An antibody Fv against an NfeD-like domain

Our starting design is an antibody Fv set against the strands and loops of an NfeD-like C-terminal domain-containing protein from a Deltaproteobacteria bacterium. All the structures and binding effects here are computed predictions, and none has been measured.

The target: MAIFESLANSLKVLAVGDRVKVTLRPEIGRFPNPMEGQITQKDDSGSFSLKTEHGIIRVSAGDILSITRLTVA

The starting design: VH: QVQLVQSGAEVQKPGASVKVSCKASGYTFTLGQMNWVRQATGQGLEWMGWMFIMDGETGYAQKFQGRVTLTRNTSISTAYMELTSLRSEDTAVYYCATDPPDSDSSGNILYYWGQGTLVTVSS VL: DIQLTQSPSSLSASVGDSVTITCRASQGIYGFLAWYQQRPGKVPEVLIYAASTLASGVPSRFSGSGSGTDFTLTISSLQPEDVATYYCQKTYGKPPTFGQGTRLEIK

Co-folded model of the target and the binder:
């Protein structure tokens, strides 16, 4: 199924505890791209914290090309 | 305002165990990750393990696998490191360290450190 | 495991000098590198994270650069209080390990 939503809508519906796959803008070279992890915190700017195998990574909303919720049973 | 306060120095005999506590304040403890690092006198820093506090998931350095156990008590915002089967080479200062969830850092960064706990293992 | 190698192991410099310490990773770690300062008898303190981001309260004479495998910490205009051991740490992958340290002295 194609999940076409604006990035702002996607960020709004995601919740703490969701597992996601985040694709960053290509020029953001300091992180693996894409990244997978579980959202542990969101703030009102659209930034969030992601629990990954590399520890907790802060993801800025401005760095995101796309984000999708991973399969939930 | 983030503060990590560790339990006091310990003297132990070979074969015994030690449990060091680390009380956190100034941030939401359950959203954070706690790391443990040790340093023998005149030596470098050695990472021991970490715990994501909310769910208790841990990772341990291979060197300490089987001897170290990390636990926490979320109701009093305290993390614990227990090291068993102590030997003289375990004599070191043991630190807890964290990167609170509301910082803009990334990864397993040790932004705030406890004051350290000296553990001396001698016969 | 990804290994970190710091260079030099020790150095001696004068107040006012500019010094550079390097950290090399055996594999690419993107920008997942932090630098710590440990003054004699003190607990370690973070200086730089994400390779180049200065931690709060750290003087601007400290700077970090690099990505991938080659990273540097630079101290411009060395001060007496900069006597310390400096450690790099990779925060990419497991385990999040430290370099062996670089001891800085003032001559």
């Amino acid at each position: 199924m194609a999940i076409f939503e604006s990035l702002a809508n996607s960020l709004k519906v995601l919740a703490v505890g969701d597992r996601v796959k985040v694709t960053l803008r290509p020029e953001i070279g300091r992180f693996p791209n894409p990244m997978e992890g579980q959202i542990t915190q969101k703030d009102d700017s659209g930034s969030f914290s992601l629990k990954t195998e590399h520890g907790i990574i802060r993801v800025s909303a401005g760095d995101i090309l796309s984000i999708t919720r991973l399969t939930v049973a | 305002q983030v503060q990590l306060v560790q339990s006091g120095a310990e003297v132990q005999k070979p074969g015994a165990s030690v449990k060091v506590s680390c009380k956190a304040s100034g941030y939401t403890f359950t959203l954070g990750q706690m790391n443990w690092v040790r340093q023998a006198t005149g030596q470098g820093l050695e990472w021991m393990g970490w715990m994501f506090i909310m769910d208790g998931e841990t990772g341990y350095a291979q060197k300490f696998q089987g001897r170290v156990t990390l636990t926490r008590n979320t109701s009093i915002s305290t993390a614990y490191m227990e090291l068993t089967s102590l030997r003289s080479e375990d004599t070191a200062v043991y630190y807890c360290a964290t990167d609170p969830p509301d910082s803009d850092s990334s990864g397993n960064i040790l932004y705030y450190w406890g004051q350290g706990t000296l553990v001396t293992v001698s016969s | 495991d990804i290994q970190l190698t710091q260079s030099p192991s020790s150095l001696s410099a004068s107040v006012g000098d500019s010094v550079t310490i390097t950290c090399r990773a055996s594999q690419g770690i993107y920008g997942f590198l932090a630098w710590y300062q440990q003054r004699p008898g003190k607990v370690p303190e973070v200086l730089i994270y994400a390779a180049s981001t200065l931690a709060s309260g750290v003087p601007s004479r400290f700077s970090g650069s690099g990505s991938g495998t080659d990273f540097t910490l630079t101290i411009s205009s060395l001060q007496p209080e900069d006597v310390a051991t400096y450690y790099c740490q990779k925060t990419y992958g497991k385990p999040p390990t430290f370099g062996q340290g670089t001891r800085l002295e003032i001559k």

Numbering is sequential along each chain, and residues without a chain label are the target's. In CDR-H2, heavy-chain D55 and E57 form salt bridges with K51, while heavy-chain F52 rests against T40, K51 and I56. In CDR-H3, heavy-chain S106 and G107 hydrogen-bond to the backbone of R58 and I56. Light-chain Y30, F32 and Y92 together cover the target's loops at R30, F31, P32 and H54.

We begin with heavy-chain W50->R + E57->D, predicted to be a better binder. The arginine only grazes G55, where tryptophan had no steady contact. The shorter acid keeps the salt bridge to K51 and now also packs against it, and heavy-chain N108 gains hydrogen bonds to the H54 backbone. A snugger fit around the lysine may help, though the substitutions are not tested apart. Both carry forward.

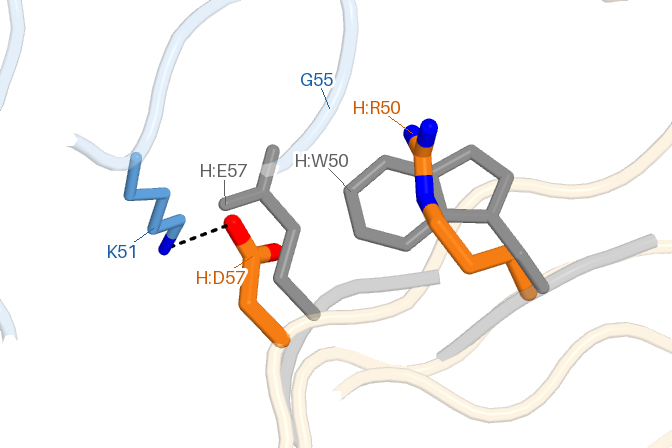
Heavy-chain E57->D + W50->R beside target K51 and G55, with old side chains gray, new ones orange and target residues blue. In every panel, a dashed line is a polar contact in that particular model; the text counts only contacts that most of the models share.

For heavy-chain G32->F + F52->Y, predicted affinity falls below the best design so far. The tyrosine hydrogen-bonds to the T52 backbone but gives up G55. The new phenylalanine hardly reaches Q41, and heavy-chain L31 loses its packing there, so the extra bulk may disturb CDR-H1.

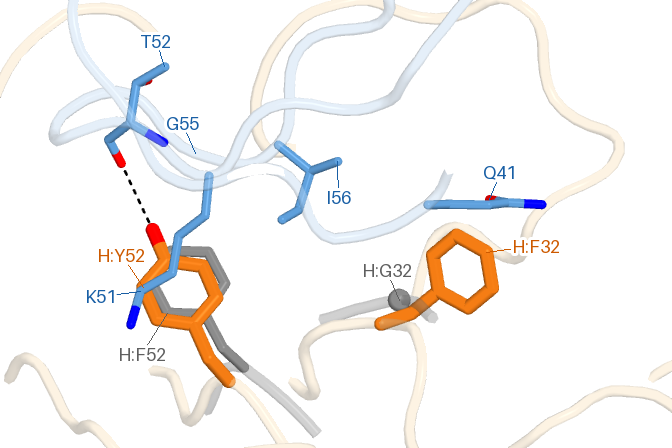
Heavy-chain F52->Y + G32->F with target Q41, K51, T52, G55 and I56.

Our model suggests that heavy-chain S103->E + light-chain T91->V enhances recognition. The glutamate has no steady partner, and valine only brushes H54, as threonine did. Elsewhere, heavy-chain S105 and light-chain G31 gain backbone hydrogen bonds with R58 and R30, so the benefit may come indirectly from how the loops settle. We keep both.

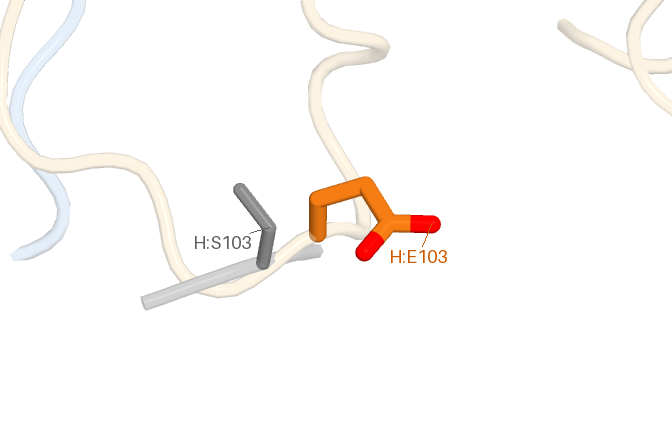
Heavy-chain S103->E, with no target residue close enough to draw.

With heavy-chain P101->S + light-chain A50->Q, the predicted hold loosens sharply. Both positions touch the target only lightly, before and after, yet the backbone pairings with R58, H54 and R30 disappear. Proline restricts a backbone, so removing it may let CDR-H3 slip, although the glutamine could also contribute.

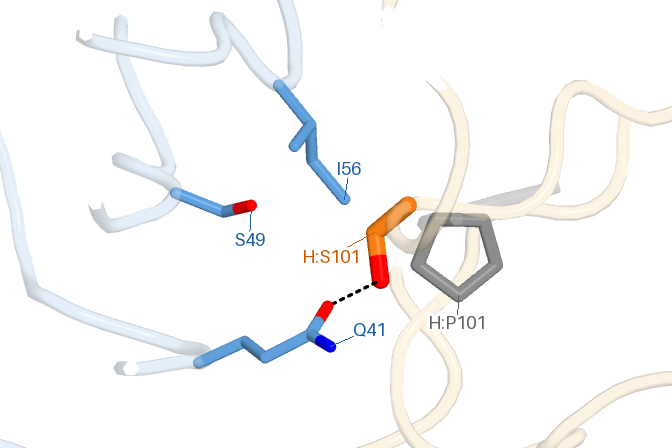
Heavy-chain P101->S with target Q41, S49 and I56.

Next comes heavy-chain R50->Y + N108->F + light-chain G31->L, whose computed affinity is lower. The phenylalanine keeps its backbone bond and adds packing on H54 and G55, but the tyrosine finds no steady contact. The leucine replaces glycine's backbone bond to R30 with packing, and light-chain Y30 leaves F31. The added hydrophobic contact apparently fails to cover the losses.

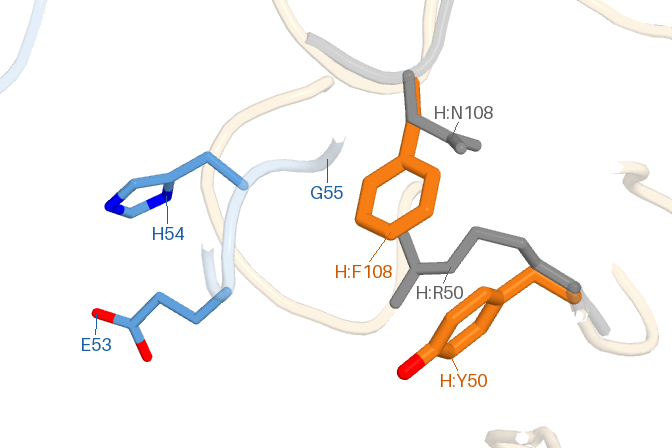
Heavy-chain N108->F + R50->Y with target E53, H54 and G55.

Heavy-chain S105->E + light-chain V91->T is predicted to bind less well. Serine lay against I56 and paired with the R58 backbone; glutamate merely skims R58, forming no salt bridge despite the opposite charge. The restored threonine contacts H54 as faintly as valine did, so its share is unclear.

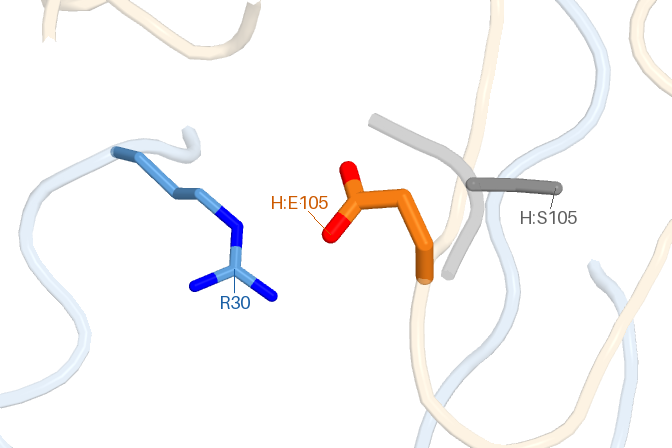
Heavy-chain S105->E with target R30, the old binder laid onto the new pose.

For heavy-chain D104->K + N108->W, modelled affinity drops a long way. The charge reversal falls at a position with no steady target contact. The tryptophan packs against F31 and I57 but abandons the backbone bond with H54, and heavy-chain S105 loses its bond with R58. The large ring may be pulling CDR-H3 out of register.

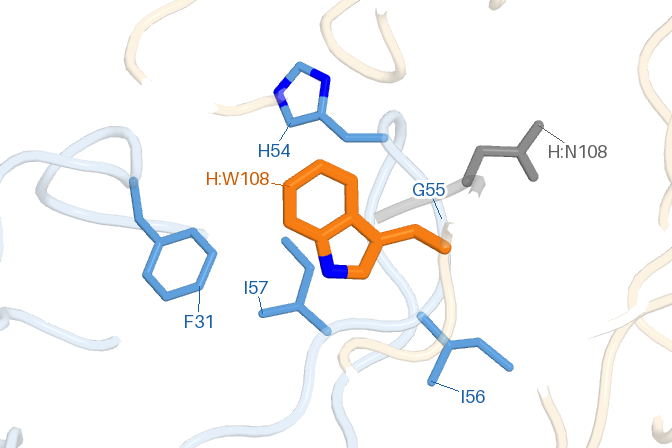
Heavy-chain N108->W with target F31, H54, G55, I56 and I57.

The model expects heavy-chain R50->W + D102->S + light-chain K94->T to improve recognition. The returning tryptophan now lies against G55, which arginine only grazed; a glycine leaves room for a flat ring. The serine just reaches R58, and the threonine stays at the fringe of E53. No single substitution can take the credit, and all three carry forward.

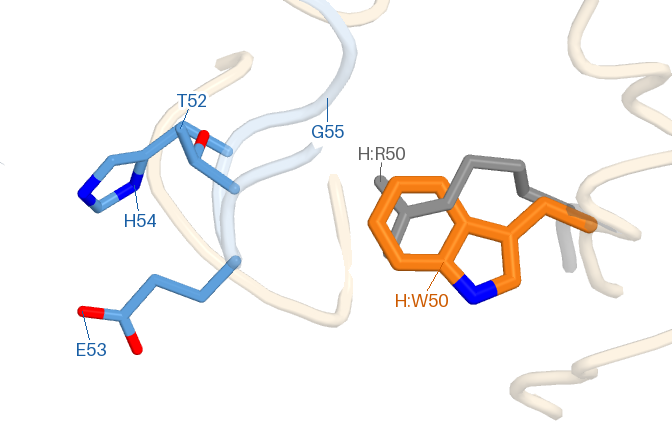
Heavy-chain R50->W with target T52, E53, H54 and G55.

With heavy-chain L31->K + S105->T + light-chain T94->K, the computed grip weakens greatly. The heavy-chain lysine packs on Q41 as leucine did, and the light-chain lysine scarcely touches E53. The threonine gives up serine's contacts with I56, I57 and R58, and heavy-chain N108 loses its backbone pairing with H54. We cannot tell from this mutant which change matters most.

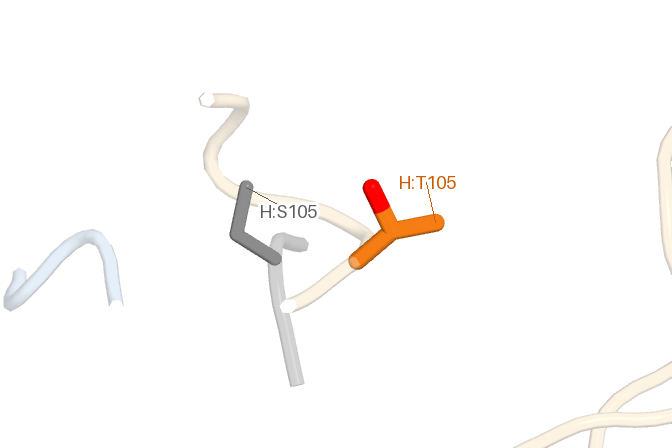
Heavy-chain S105->T, the old binder laid onto the new pose, with no target residue close enough to draw.

Turning to light-chain Y30->T + G31->Y + Y92->F, predicted affinity is much lower. The threonine loses the tyrosine's packing on F31 and P32, and the new tyrosine contacts G29 at the expense of glycine's backbone bond with R30. The phenylalanine spreads across F31, P32, H54 and I57, but heavy-chain S105 comes away. Rearranging these rings seems to unsettle both chains.

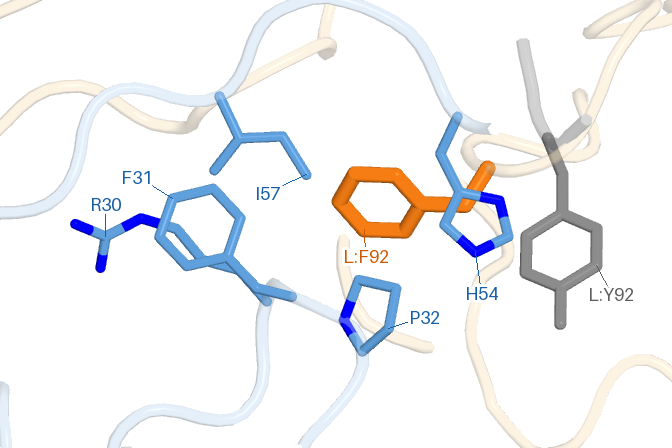
Light-chain Y92->F with target R30, F31, P32, H54 and I57.

Heavy-chain L31->K + light-chain A50->P is expected to be a far poorer binder. Lysine again stays against Q41, and the proline gains contact with R30, while heavy-chain P101 and S105 lose their packing on I56. That loss may matter, as may a proline constraining CDR-L2.

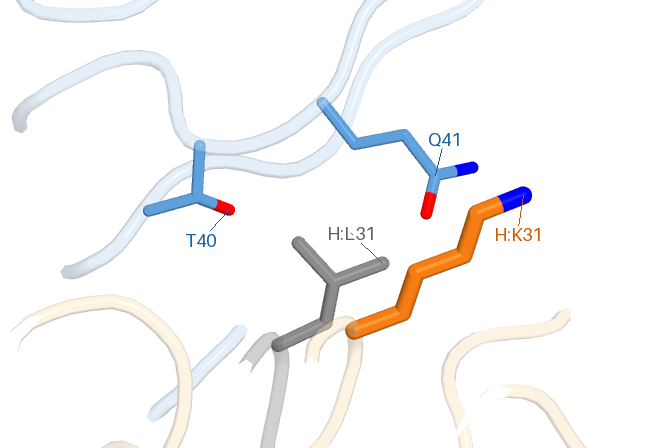
Heavy-chain L31->K with target T40 and Q41.

For heavy-chain D99->N + S105->T, predicted affinity rises above the best design so far. Neither new residue holds the target steadily, and serine's contacts are lost again, as is the packing of light-chain Y30. However, heavy-chain Q33 now hydrogen-bonds to the I56 backbone, and heavy-chain E103 to S47. Removing a charge may help CDR-H3 resettle, and the threonine is evidently tolerable in this company. Both carry forward.

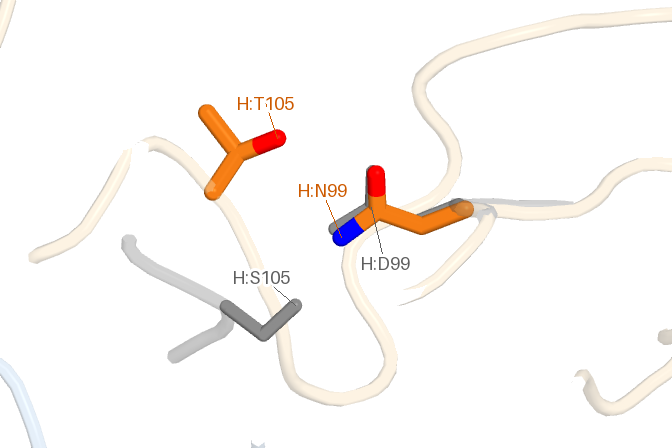
Heavy-chain S105->T + D99->N, the old binder laid onto the new pose, with no target residue close enough to draw.

Our model suggests that heavy-chain D57->N + P101->L severely hinders recognition. The aspartate paired with K51 and the proline sat against I56, so both a charge partner and a backbone constraint are removed. The mutant cannot be placed reliably on the target, which leaves us no new contacts to interpret.

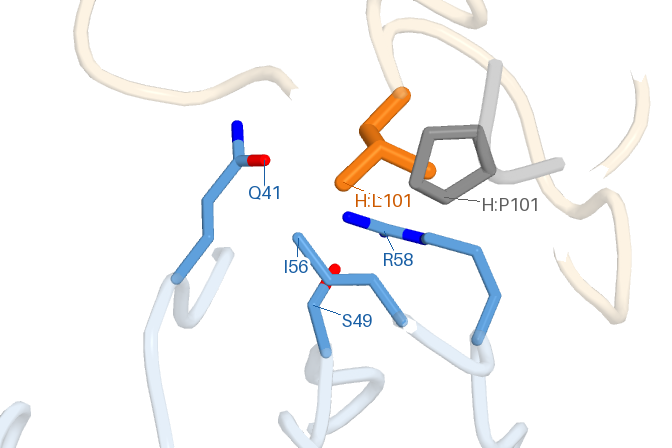
Heavy-chain P101->L with target Q41, S49, I56 and R58.

With heavy-chain L31->K + E103->Y, the predicted hold is much looser. The tyrosine trades glutamate's hydrogen bond to S47 for packing on S60 and D63 and a backbone bond to R30. Lysine still contacts Q41. Every mutant carrying that lysine has fared badly, which casts suspicion on it, though the contacts do not show why.

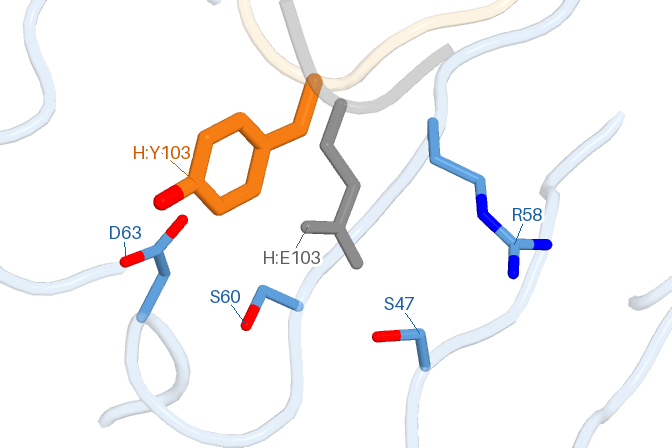
Heavy-chain E103->Y with target S47, R58, S60 and D63.

Then we have light-chain F32->G + T94->K, with lower computed affinity. Glycine removes the ring that covered R30, F31 and P32, and the lysine again gains little from E53. Light-chain Y30 and Y92 pick up packing on that loop, perhaps cushioning the loss, but heavy-chain N108 loses its bond with H54.

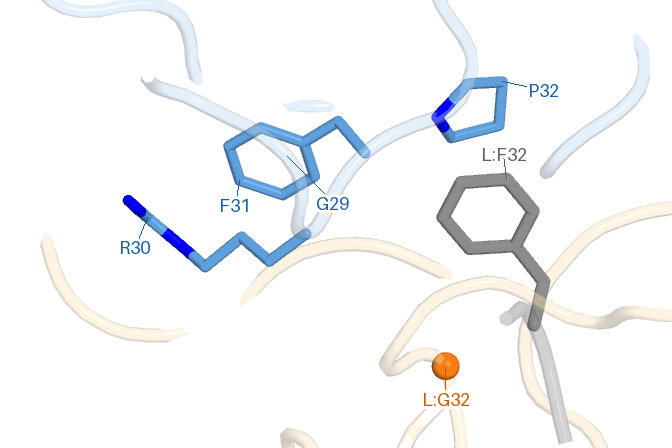
Light-chain F32->G with target G29, R30, F31 and P32.

Heavy-chain D57->E + S106->R + light-chain G93->D is predicted to bind far less well. The glutamate keeps the K51 salt bridge without the packing. Serine nestled against F31, I57 and R58 and bonded to the R58 backbone, whereas arginine makes no steady contact. The new aspartate keeps the backbone bond to H54 but brings negative charge close to E53. Poor fit and repulsion could both contribute.

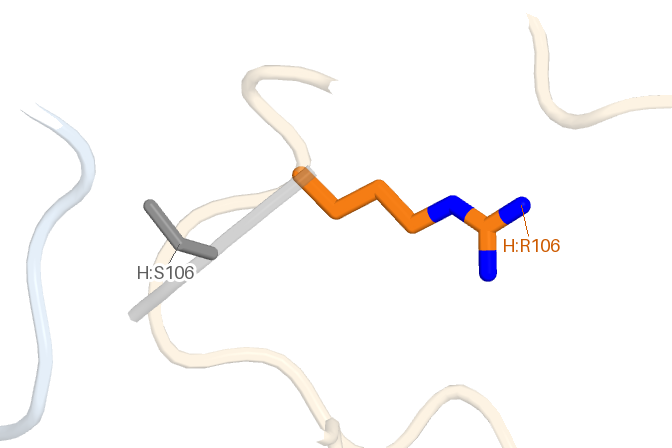
Heavy-chain S106->R, the old binder laid onto the new pose, with no target residue close enough to draw.

For heavy-chain F52->I + P101->L, modelled affinity is greatly diminished. Isoleucine keeps K51 and I56 but misses G55, and leucine packs on I56 as proline did. Nearby, heavy-chain Q33 loses its packing on I56, and heavy-chain W50 and N108 lose contacts with H54. Being hydrophobic seems insufficient at these positions, where ring shape may position the neighbours.

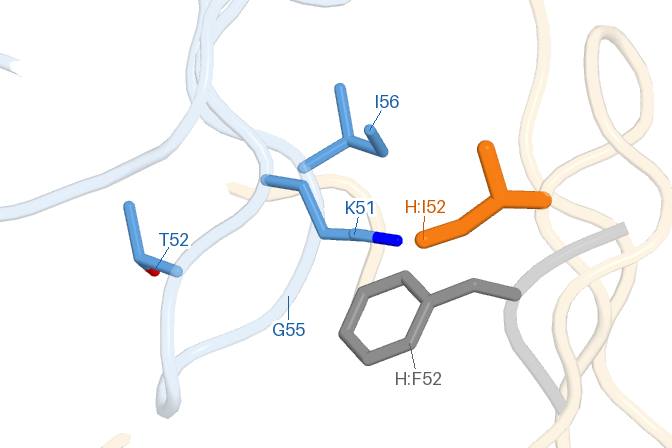
Heavy-chain F52->I with target K51, T52, G55 and I56.

The model expects heavy-chain D57->N + S106->W to impair recognition badly. The neutral asparagine loses the salt bridge and barely reaches K51. Tryptophan packs against R30, F31 and I57 but forfeits the hydrogen bond to R58, and heavy-chain E103 lets go of S47. Extra surface apparently cannot replace these polar anchors.

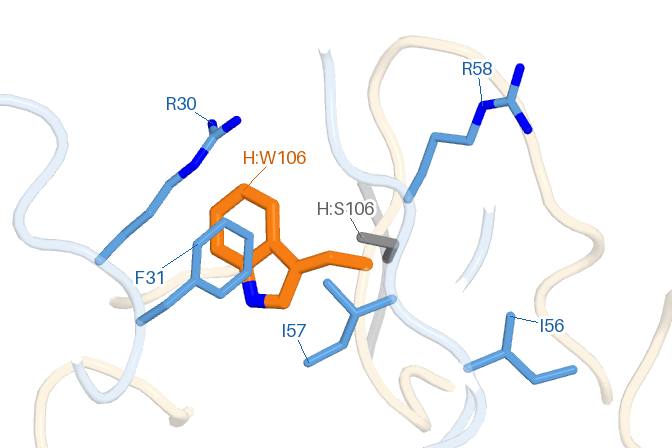
Heavy-chain S106->W with target R30, F31, I56, I57 and R58.

The best design overall is therefore the one reached with heavy-chain D99->N + S105->T. It carries heavy-chain E57->D + D99->N + D102->S + S103->E + S105->T and light-chain T91->V + K94->T, with heavy-chain W50 restored. It is predicted to bind far better than the start, and its modelled interface is confident.

The final design: VH: QVQLVQSGAEVQKPGASVKVSCKASGYTFTLGQMNWVRQATGQGLEWMGWMFIMDGDTGYAQKFQGRVTLTRNTSISTAYMELTSLRSEDTAVYYCATNPPSEDTSGNILYYWGQGTLVTVSS VL: DIQLTQSPSSLSASVGDSVTITCRASQGIYGFLAWYQQRPGKVPEVLIYAASTLASGVPSRFSGSGSGTDFTLTISSLQPEDVATYYCQKVYGTPPTFGQGTRLEIK

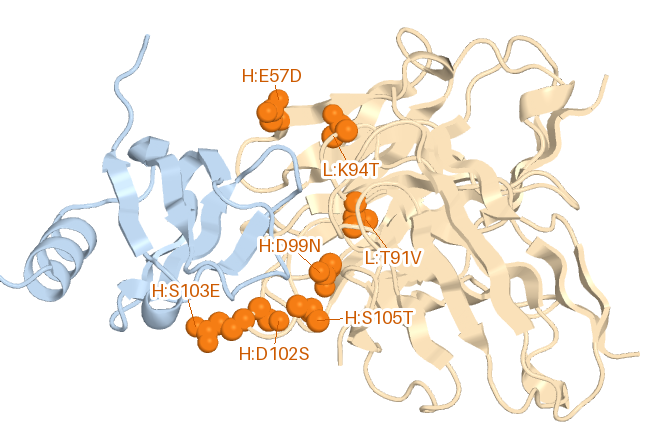
The whole final complex, with the target pale blue, the binder pale orange and side chains that differ from the start as orange spheres.

So what does this target want? The predictions favor acids at heavy-chain 55 and 57 to meet K51, with aspartate at 57, and aromatic rings at heavy-chain W50 and F52 over the stretch from K51 to I56. They favor a CDR-H3 that follows the target's backbone: heavy-chain S106, G107 and N108 bond to R58, I56 and H54, while heavy-chain P101 and Q33 sit against I56 and heavy-chain E103 reaches S47. They also favor keeping heavy-chain L31 against Q41, light-chain F32 and Y92 as aromatic cover for the loops around P32 and H54, and glycine at light-chain 93.

They lean against bulky side chains at heavy-chain 106 and 108, replacing heavy-chain P101, neutralizing heavy-chain D57, lysine at heavy-chain 31 or light-chain 94, and an acid beside E53. Since every mutant combines substitutions, these preferences are inferences, but the predictions repeatedly favor preserving backbone hydrogen bonds and the K51 salt bridges over adding bulk.